Researcher: How does an antibody grip a surface where greasy methionine, leucine and proline side chains lie among glutamates, glutamines and arginines? It has to cover the first group without stranding the second away from water. The target is a DUF2249 domain-containing protein from Bacillales.

Target sequence: MELDNRGLEPPQPMLRTLQALEEAAIGDRIWIHNDRVPMFLIEELQRLGYPYQIERQTDGSAKVAIDKTVII

Starting antibody Fv: VH: QVQLVQSGAEVKKPGASVKVSCKAFGYTFTRYLIHWVRQAPGQGLEWVGWIFPPEGNTNYAQKFQGRVTMTRDTSISTAYMELSRLRSDDTAVYYCARVPLSPPRNVIWGQGTMVTVSS VL: DIQMTQSPSSVSASVGDRVTIACRASESIKKRLNWYQQRPGKAPQLLIYAASRLESGVPSRFSGSGSGTDFTLTINSLQPEDFATYYCQQDNSDSSTFGGGTKLEIK

Here is the predicted structure of the unmutated complex.
Amino acid sequence: MELDNRGLEPPQPMLRTLQALEEAAIGDRIWIHNDRVPMFLIEELQRLGYPYQIERQTDGSAKVAIDKTVII
Amino acid sequence: QVQLVQSGAEVKKPGASVKVSCKAFGYTFTRYLIHWVRQAPGQGLEWVGWIFPPEGNTNYAQKFQGRVTMTRDTSISTAYMELSRLRSDDTAVYYCARVPLSPPRNVIWGQGTMVTVSS
Amino acid sequence: DIQMTQSPSSVSASVGDRVTIACRASESIKKRLNWYQQRPGKAPQLLIYAASRLESGVPSRFSGSGSGTDFTLTINSLQPEDFATYYCQQDNSDSSTFGGGTKLEIK
């Protein structure tokens, strides 16, 4: 699943991503594409225990892969 | 424990403004959205908007755009809703609610603030 | 914006009855639908989120179903404390809208 959050005002990218995670099944991977590294989202993912990987893009944007692997 | 305590009832004349406060206790104020919801006497719930306390960004229902301003003061864990150019159909109980970003939802409501607009 | 239509606006029922309440969205909201209970003189309380997930502490006699535009709250075996007003709420990532409410009264 991919979610393009570019052009949205904070905190909408985070809220959209967290809602997609809520709807995802265990074992799903969600890719997001944001205007920049989403620090508040990353803090929430750490608190919830979701694994993630950040891929910074050459245009200054960021892609983040998030795995729905925890039962929390 | 975790609670939201709102300012007291207000009586206003048409054309005035009102500012309702919502003070948070017992949790990290900057980790949750604060929603504002109103309810006119005998009527249903109506969403006014939300504020994200860390950045202060807001989103308002279209009906209130241009008349509502939501702010916060993170140093005292307090959110505010100001509604201007009041009219009689703004008479309602105004609630603040703490809404988690993620499940479990554990929504916490303030006690409500009655705002009465009368000539 | 998204409009939420509840039906019926009121229902009379007896303790032990099964009651269903419907909510329709003006466009697809997937499963982004919450149900609230409000007792007279009290703030609302969340019962169900994501169309069908029970909030912590909510009795199992409450259930929610639906996806897209049509949603249902079901209360099996009504108890005296269930006589209240029920609201659906769409909860997409950037805004929200409540339904008009359904008042559940004792017969």
């Amino acid at each position: 699943m991919e979610l393009d959050n570019r052009g949205l005002e904070p905190p909408q990218p985070m809220l959209r991503t967290l809602q997609a995670l809520e709807e995802a099944a265990i074992g799903d991977r969600i890719w997001i594409h944001n205007d920049r590294v989403p620090m508040f989202l990353i803090e929430e993912l750490q608190r919830l225990g979701y694994p993630y990987q950040i891929e910074r893009q050459t245009d200054g944007s960021a892609k983040v892969a998030i795995d729905k692997t925890v039962i929390i | 424990q975790v609670q939201l305590v709102q300012s007291g009832a207000e009586v206003k004349k048409p054309g005035a403004s009102v500012k309702v406060s919502c003070k948070a206790f017992g949790y990290t104020f900057t980790r949750y959205l604060i929603h504002w919801v109103r309810q006119a006497p005998g009527q249903g719930l109506e969403w006014v908007g939300w504020i994200f306390p860390p950045e202060g960004n807001t989103n308002y229902a279209q009906k209130f755009q241009g008349r509502v301003t939501m702010t916060r003061d993170t140093s005292i864990s307090t959110a505010y809703m100001e509604l201007s150019r009041l009219r009689s159909d703004d008479t309602a109980v105004y609630y603040c609610a703490r809404v988690p970003l993620s499940p479990p939802r554990n929504v916490i409501w303030g006690q409500g603030t009655m705002v009465t607009v009368s000539s | 914006d998204i409009q939420m239509t509840q039906s019926p606006s009121s229902v009379s029922a007896s303790v032990g009855d099964r009651v269903t309440i419907a909510c329709r969205a003006s466009e697809s909201i997937k499963k982004r639908l919450n149900w609230y209970q409000q007792r007279p003189g009290k703030a609302p309380q969340l019962l169900i989120y994501a169309a069908s997930r029970l909030e912590s502490g909510v009795p199992s006699r409450f259930s929610g179903s639906g996806s897209g535009t049509d949603f249902t709250l079901t209360i099996n075996s009504l108890q005296p404390e269930d006589f209240a007003t029920y609201y659906c709420q769409q909860d997409n990532s950037d805004s929200s809208t409540f339904g008009g409410g359904t008042k559940l009264e004792i017969k």

Modeller: The structures and binding effects here all come from computation, and experiments would be needed to confirm them. H: and L: mark the antibody's heavy and light chains, and unprefixed residues belong to the target. Numbering is sequential along each chain. Each variant is compared with the working design, the best so far.

Researcher: In CDR-L1, L:Arg32 hydrogen-bonds to Gln19 and forms a salt bridge with Glu23. What does L:Arg32Lys do to complex formation?

Modeller: Complex formation is predicted to be disfavoured. Lysine still rests against Gln19 but makes neither polar interaction. It keeps the charge, yet probably lacks the reach and spread of donors to serve both partners.

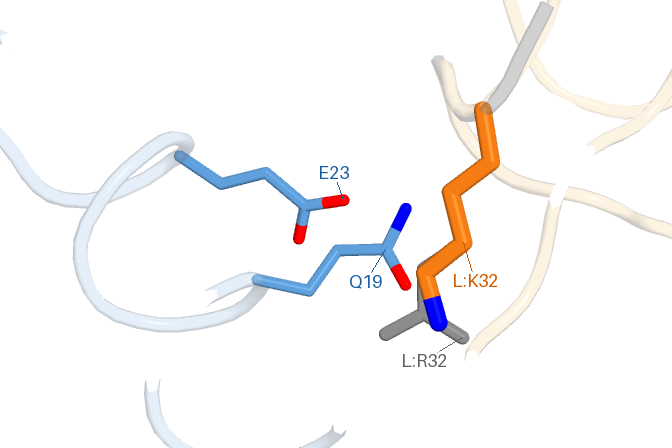
L:Arg32Lys beside Gln19 and Glu23, with the old side chain gray, the new one orange and target residues blue. Each close-up shows one of several predicted models, with close polar atoms joined by dashes; the description keeps to bonds found in a majority of the models.

Researcher: H:Trp50 in CDR-H2 lies against Pro11, Gln12 and Leu15. Is H:Trp50Ala a good or bad idea for binding?

Modeller: A bad idea; predicted binding drops. No reliable arrangement of the complex emerges, plausibly because a methyl group leaves most of the ring's space empty.

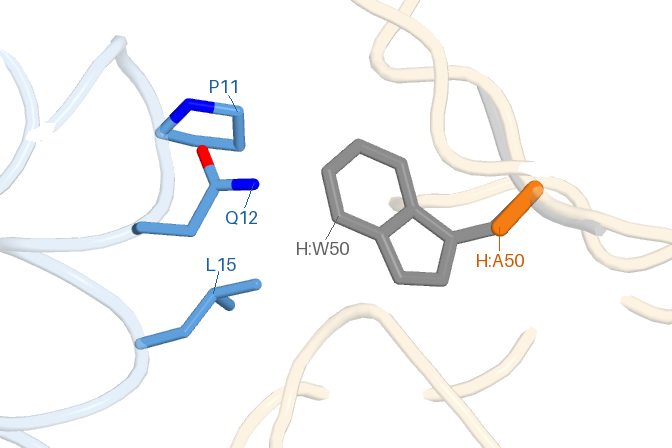
H:Trp50Ala laid onto the working design's pose, with Pro11, Gln12 and Leu15.

Researcher: L:Arg53 in CDR-L2 hydrogen-bonds to the backbone of Glu22. Would L:Arg53Lys be an upgrade?

Modeller: No, more of a wash in the predictions, so arginine stays. Lysine only grazes Glu22, suggesting that this bond contributes little.

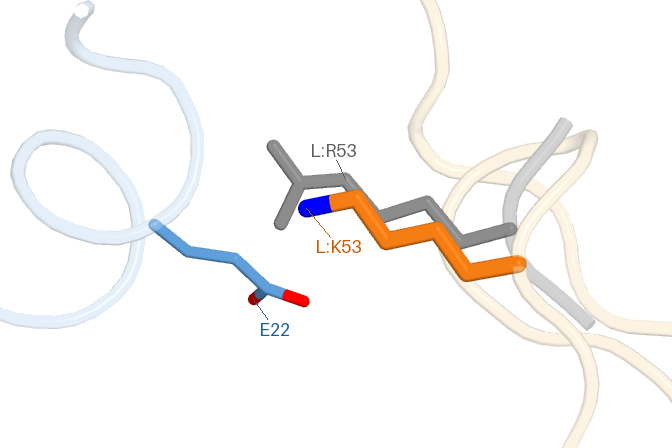
L:Arg53Lys beside Glu22.

Researcher: Back at L:Arg32, the partner of Gln19 and Glu23, what is the prediction for L:Arg32Tyr?

Modeller: Complex formation is expected to be disfavoured, and the binder's placement is uncertain. A neutral ring cannot replace the salt bridge, which fits a preference for arginine's combination of charge and shape.

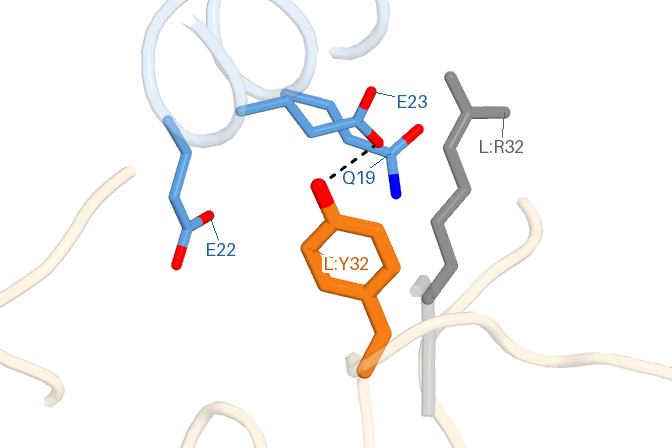
L:Arg32Tyr with Gln19, Glu22 and Glu23.

Researcher: H:Ser102 in CDR-H3 hydrogen-bonds to Glu44 and touches Leu48. H:Ser102Thr: good idea or bad?

Modeller: Neither, really. Predicted binding holds steady, and serine stays. Threonine keeps the Leu48 contact but loses the hydrogen bond, while L:Arg32 settles against Glu23. The bond may be dispensable, or the changes may offset each other.

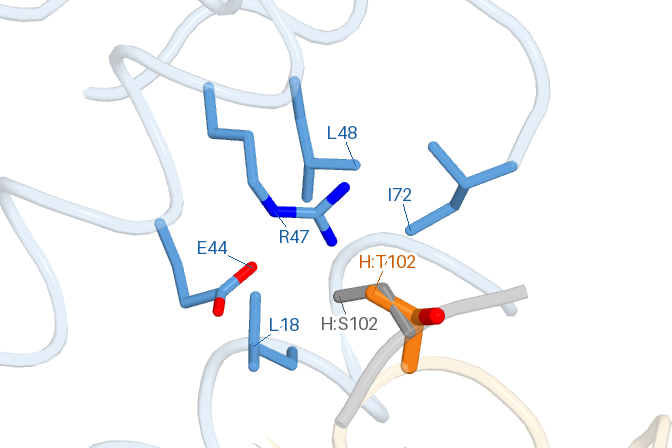
H:Ser102Thr among Leu18, Glu44, Arg47, Leu48 and Ile72.

Researcher: Its neighbour H:Leu101 sits against Met14. Suppose someone swaps in H:Leu101Lys. Is that an upgrade?

Modeller: No, a large predicted downgrade, with no dependable model of the complex. The likely cost is stripping water from a charged amine beside a nonpolar patch.

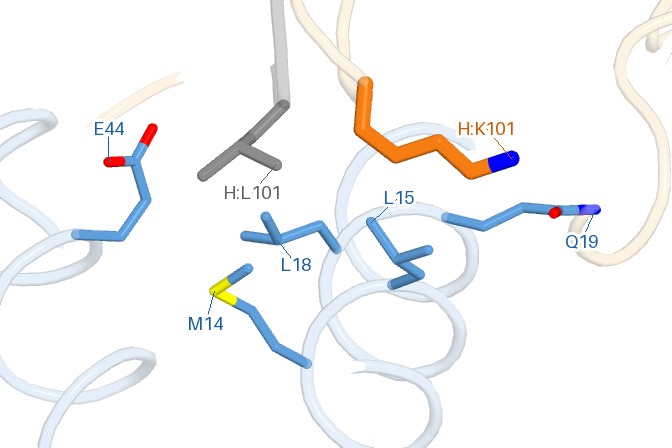
H:Leu101Lys with Met14, Leu15, Leu18, Gln19 and Glu44.

Researcher: L:Asp91 in CDR-L3 hydrogen-bonds to Gln19 through its own backbone. How does L:Asp91Asn affect complex formation?

Modeller: Complex formation is predicted to be favoured, and this variant becomes the working design. The backbone bond persists. Elsewhere, H:Ser102 gains a hydrogen bond to Arg47 and L:Arg32 leans on Glu23, while H:Pro103 leaves Glu22. The residue's own contacts don't explain the gain, though removing a negative charge may suit a helix bearing Glu22 and Glu23.

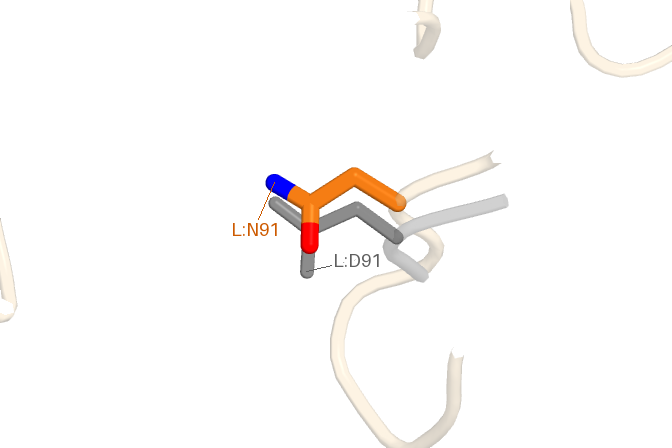
L:Asp91Asn, with no target residue close enough to be drawn.

Researcher: H:Trp50 now touches Pro11 and Gln12. Is H:Trp50Tyr a good idea or a bad one?

Modeller: A good idea; predicted affinity rises, and the substitution is carried forward. Tyrosine contacts Pro11 and Leu15 and hydrogen-bonds to Gln12. H:Glu55 gains contact with Phe40, H:Leu101 with Glu44 and H:Pro103 with Glu22, although L:Ser93 lets go of Arg16 and Gln19. Unlike alanine, tyrosine preserves an aromatic face, and its smaller ring may let the loops seat better than tryptophan does.

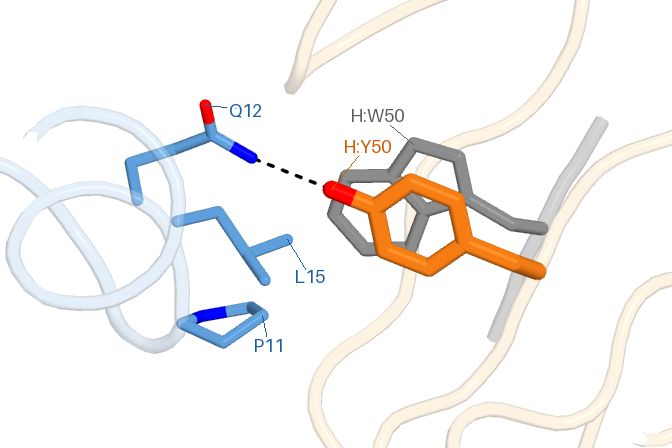
H:Trp50Tyr beside Pro11, Gln12 and Leu15.

Researcher: H:Leu33 in CDR-H1 meets Leu15. Would swapping in H:Leu33Tyr improve binding?

Modeller: No, it is a large computed downgrade, and the binder cannot be placed with confidence. The longer, rigid side chain probably crowds a space that leucine fits.

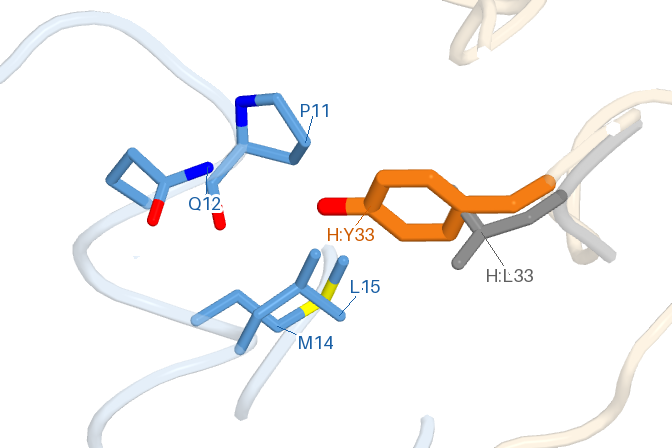
H:Leu33Tyr laid onto the working design's pose, with Pro11, Gln12, Met14 and Leu15.

Researcher: L:Asp94 in CDR-L3 just brushes Gln12. What is expected of L:Asp94Ala?

Modeller: It is predicted to leave complex formation about the same, so aspartate stays. Alanine is equally peripheral. Hydrogen bonds from H:Tyr50 and the L:Ser93 backbone to Gln12 disappear, as does that from H:Asn57 to Pro10, while H:Asn59 bonds to Gln12 and L:Ser93 regains Arg16. This polar network seems able to rearrange at little cost.

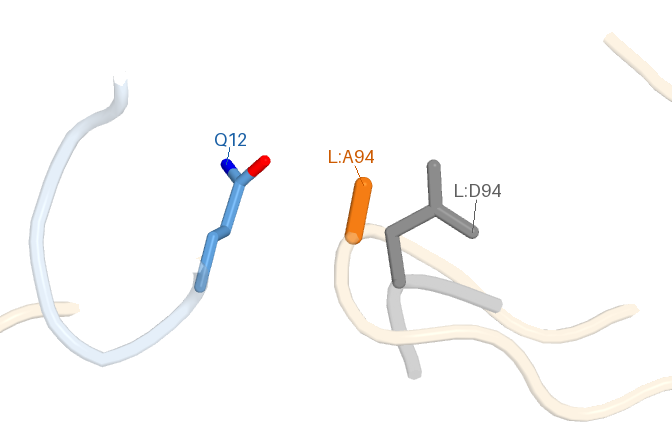
L:Asp94Ala beside Gln12.

Researcher: Returning to H:Leu33 and its contact with Leu15, is H:Leu33Arg good or bad for binding?

Modeller: Bad; predicted binding drops sharply. The binder adopts a different pose, where arginine only skims Arg47, Leu48 and Val70. Together with tyrosine, this suggests that the position needs a compact, nonpolar side chain.

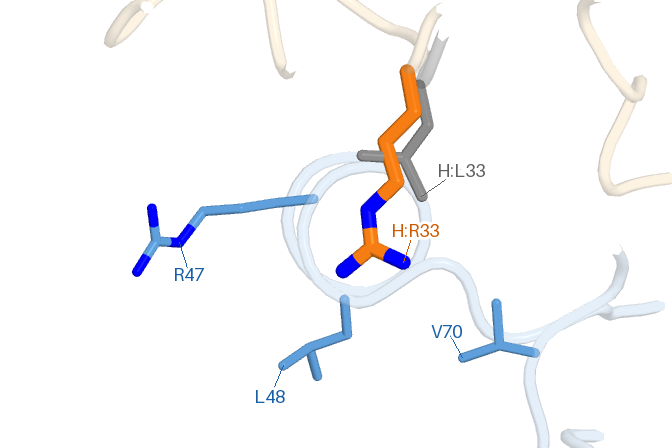
H:Leu33Arg near Arg47, Leu48 and Val70, with the old binder laid onto the variant's pose.

Researcher: H:Arg31 in CDR-H1 sits near Arg47, another positive charge. Would H:Arg31Tyr be an upgrade?

Modeller: No, a large downgrade is predicted, with no trustworthy binding geometry. Removing a like charge sounds helpful, and the contacts don't explain the loss.

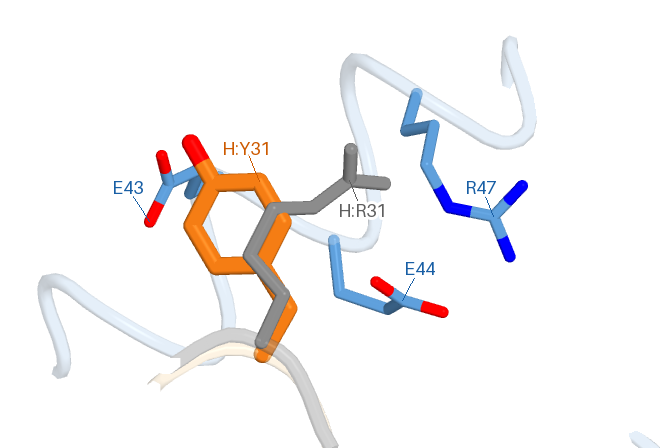
H:Arg31Tyr laid onto the working design's pose, with Glu43, Glu44 and Arg47.

Researcher: H:Phe52 in CDR-H2 nestles among Pro11, Met14 and Phe40. What happens to complex formation with H:Phe52Val?

Modeller: It is predicted to be strongly disfavoured. Valine reaches only Pro11, and H:Leu33 loses Leu15 while H:Ser102 loses Leu48. A short, branched side chain apparently cannot span this patch, and packing loosens beyond it.

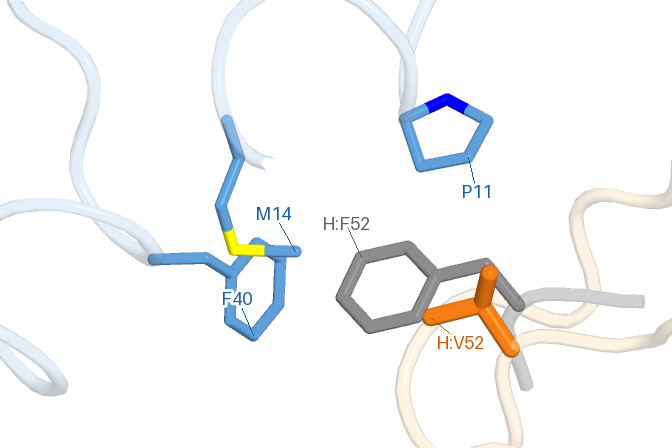
H:Phe52Val with Pro11, Met14 and Phe40.

Researcher: H:Leu101 currently touches Met14 and Glu44. H:Leu101Arg: good idea or bad?

Modeller: A bad idea; modelled binding falls steeply. Yet arginine touches Met14, Leu15 and Leu18 and forms a salt bridge with Glu44. H:Phe52 gains Pro10, H:Ser102 trades Glu44 and Leu48 for Leu18, and H:Arg105 loses its salt bridge with Glu22. As with lysine, burying a charge is the likely penalty, and the new ion pair evidently fails to repay it.

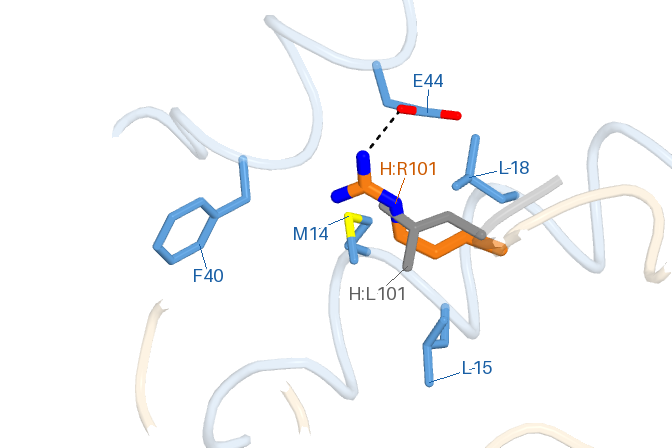
H:Leu101Arg among Met14, Leu15, Leu18, Phe40 and Glu44.

Researcher: Suppose that same leucine, against Met14 and Glu44, undergoes H:Leu101Tyr. Is that an upgrade?

Modeller: Yes, a predicted upgrade, and it joins the working design. Tyrosine keeps both contacts and adds Leu15. The surrounding gains and losses match those with arginine, so the difference probably lies in the side chain itself: a neutral ring covers the patch without burying a charge.

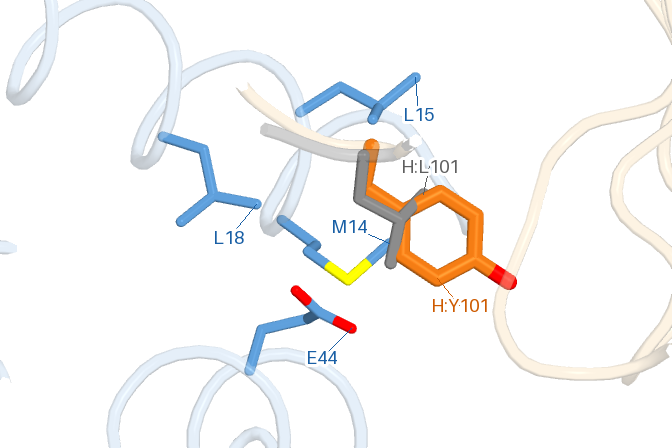
H:Leu101Tyr with Met14, Leu15, Leu18 and Glu44.

Researcher: H:Phe52 now touches Pro10 as well as Pro11, Met14 and Phe40. What is the prediction for H:Phe52Met?

Modeller: Complex formation is expected to be strongly disfavoured. Methionine keeps all those partners except Pro10, while H:Pro103 and L:Arg53 lose their hold on Ile72. A flexible chain can touch much the same residues, but probably supports them less well than a flat, rigid ring.

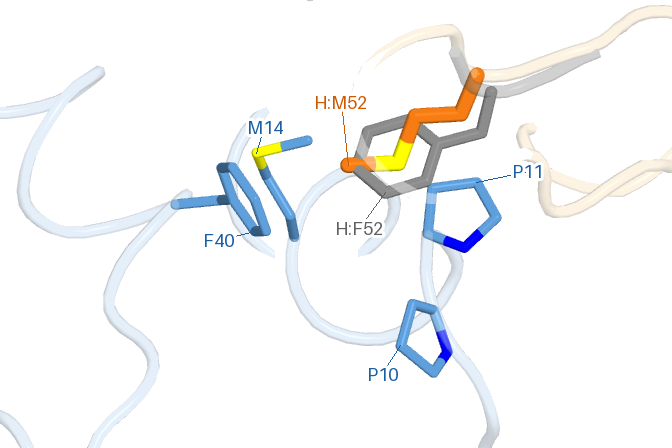
H:Phe52Met with Pro10, Pro11, Met14 and Phe40.

Researcher: With H:Phe52 in that same cluster, is H:Phe52Ile a good or bad idea?

Modeller: A bad idea; predicted binding drops a long way, and no convincing complex emerges. Valine, methionine and isoleucine are all hydrophobic, so the position appears to need phenylalanine's size and shape too.

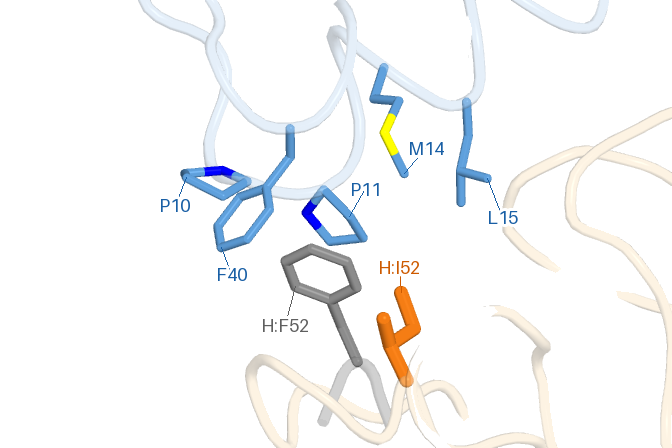
H:Phe52Ile among Pro10, Pro11, Met14, Leu15 and Phe40.

Researcher: H:Arg31 now rests against Arg47 despite their like charges. Would H:Arg31Ala be an upgrade?

Modeller: No, a large predicted downgrade, with the binder's position unresolved. Both a small and an aromatic replacement fare poorly. Arginine might be attracted to nearby Glu44 or help shape its loop, but the contacts establish neither.

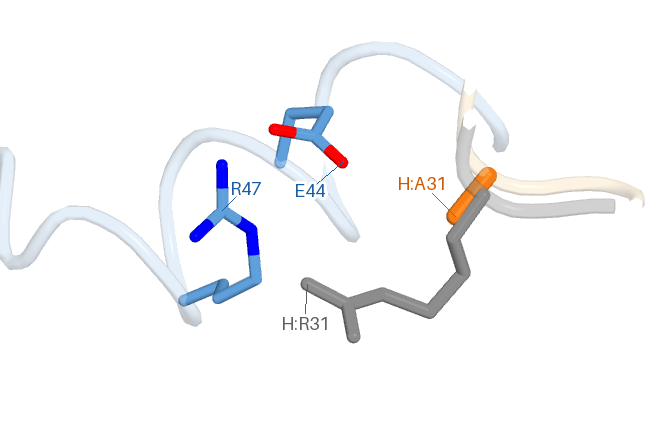
H:Arg31Ala laid onto the working design's pose, with Glu44 and Arg47.

Researcher: Which design comes out best overall?

Modeller: The one combining L:Asp91Asn, H:Trp50Tyr and H:Leu101Tyr. It is predicted to bind far better than the start, and its interface is modelled with confidence.

Final design: VH: QVQLVQSGAEVKKPGASVKVSCKAFGYTFTRYLIHWVRQAPGQGLEWVGYIFPPEGNTNYAQKFQGRVTMTRDTSISTAYMELSRLRSDDTAVYYCARVPYSPPRNVIWGQGTMVTVSS VL: DIQMTQSPSSVSASVGDRVTIACRASESIKKRLNWYQQRPGKAPQLLIYAASRLESGVPSRFSGSGSGTDFTLTINSLQPEDFATYYCQQNNSDSSTFGGGTKLEIK

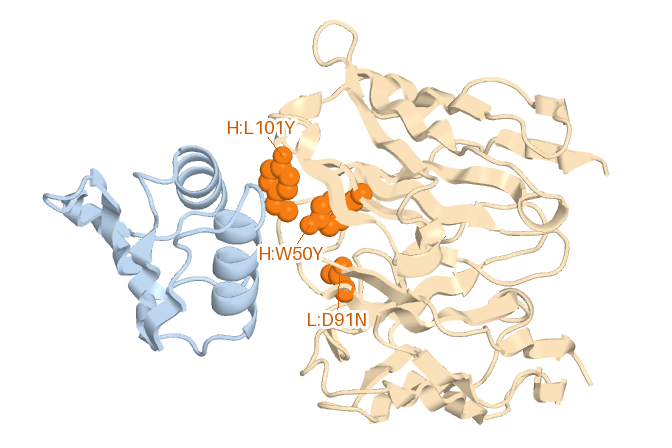
The whole final complex, with the target pale blue, the binder pale orange and the side chains that differ from the start as orange spheres.

Researcher: What does this target want from a binder?

Modeller: The predictions favour an uncharged, closely fitted centre over Pro10, Pro11, Met14, Leu15 and Phe40. That means the ring of H:Phe52, the compact H:Leu33, and the aromatic faces of H:Tyr50 and H:Tyr101. Around it, they favour L:Arg32 to engage both Gln19 and Glu23, neutral L:Asn91 over aspartate, and keeping H:Arg31, although its role is unclear. L:Arg53, L:Asp94 and H:Ser102 tolerate the modest substitutions tried.

They argue against a positive charge at H:101, even one offering a salt bridge, against bulkier side chains at H:33, and against giving up the ring at H:50 or H:52.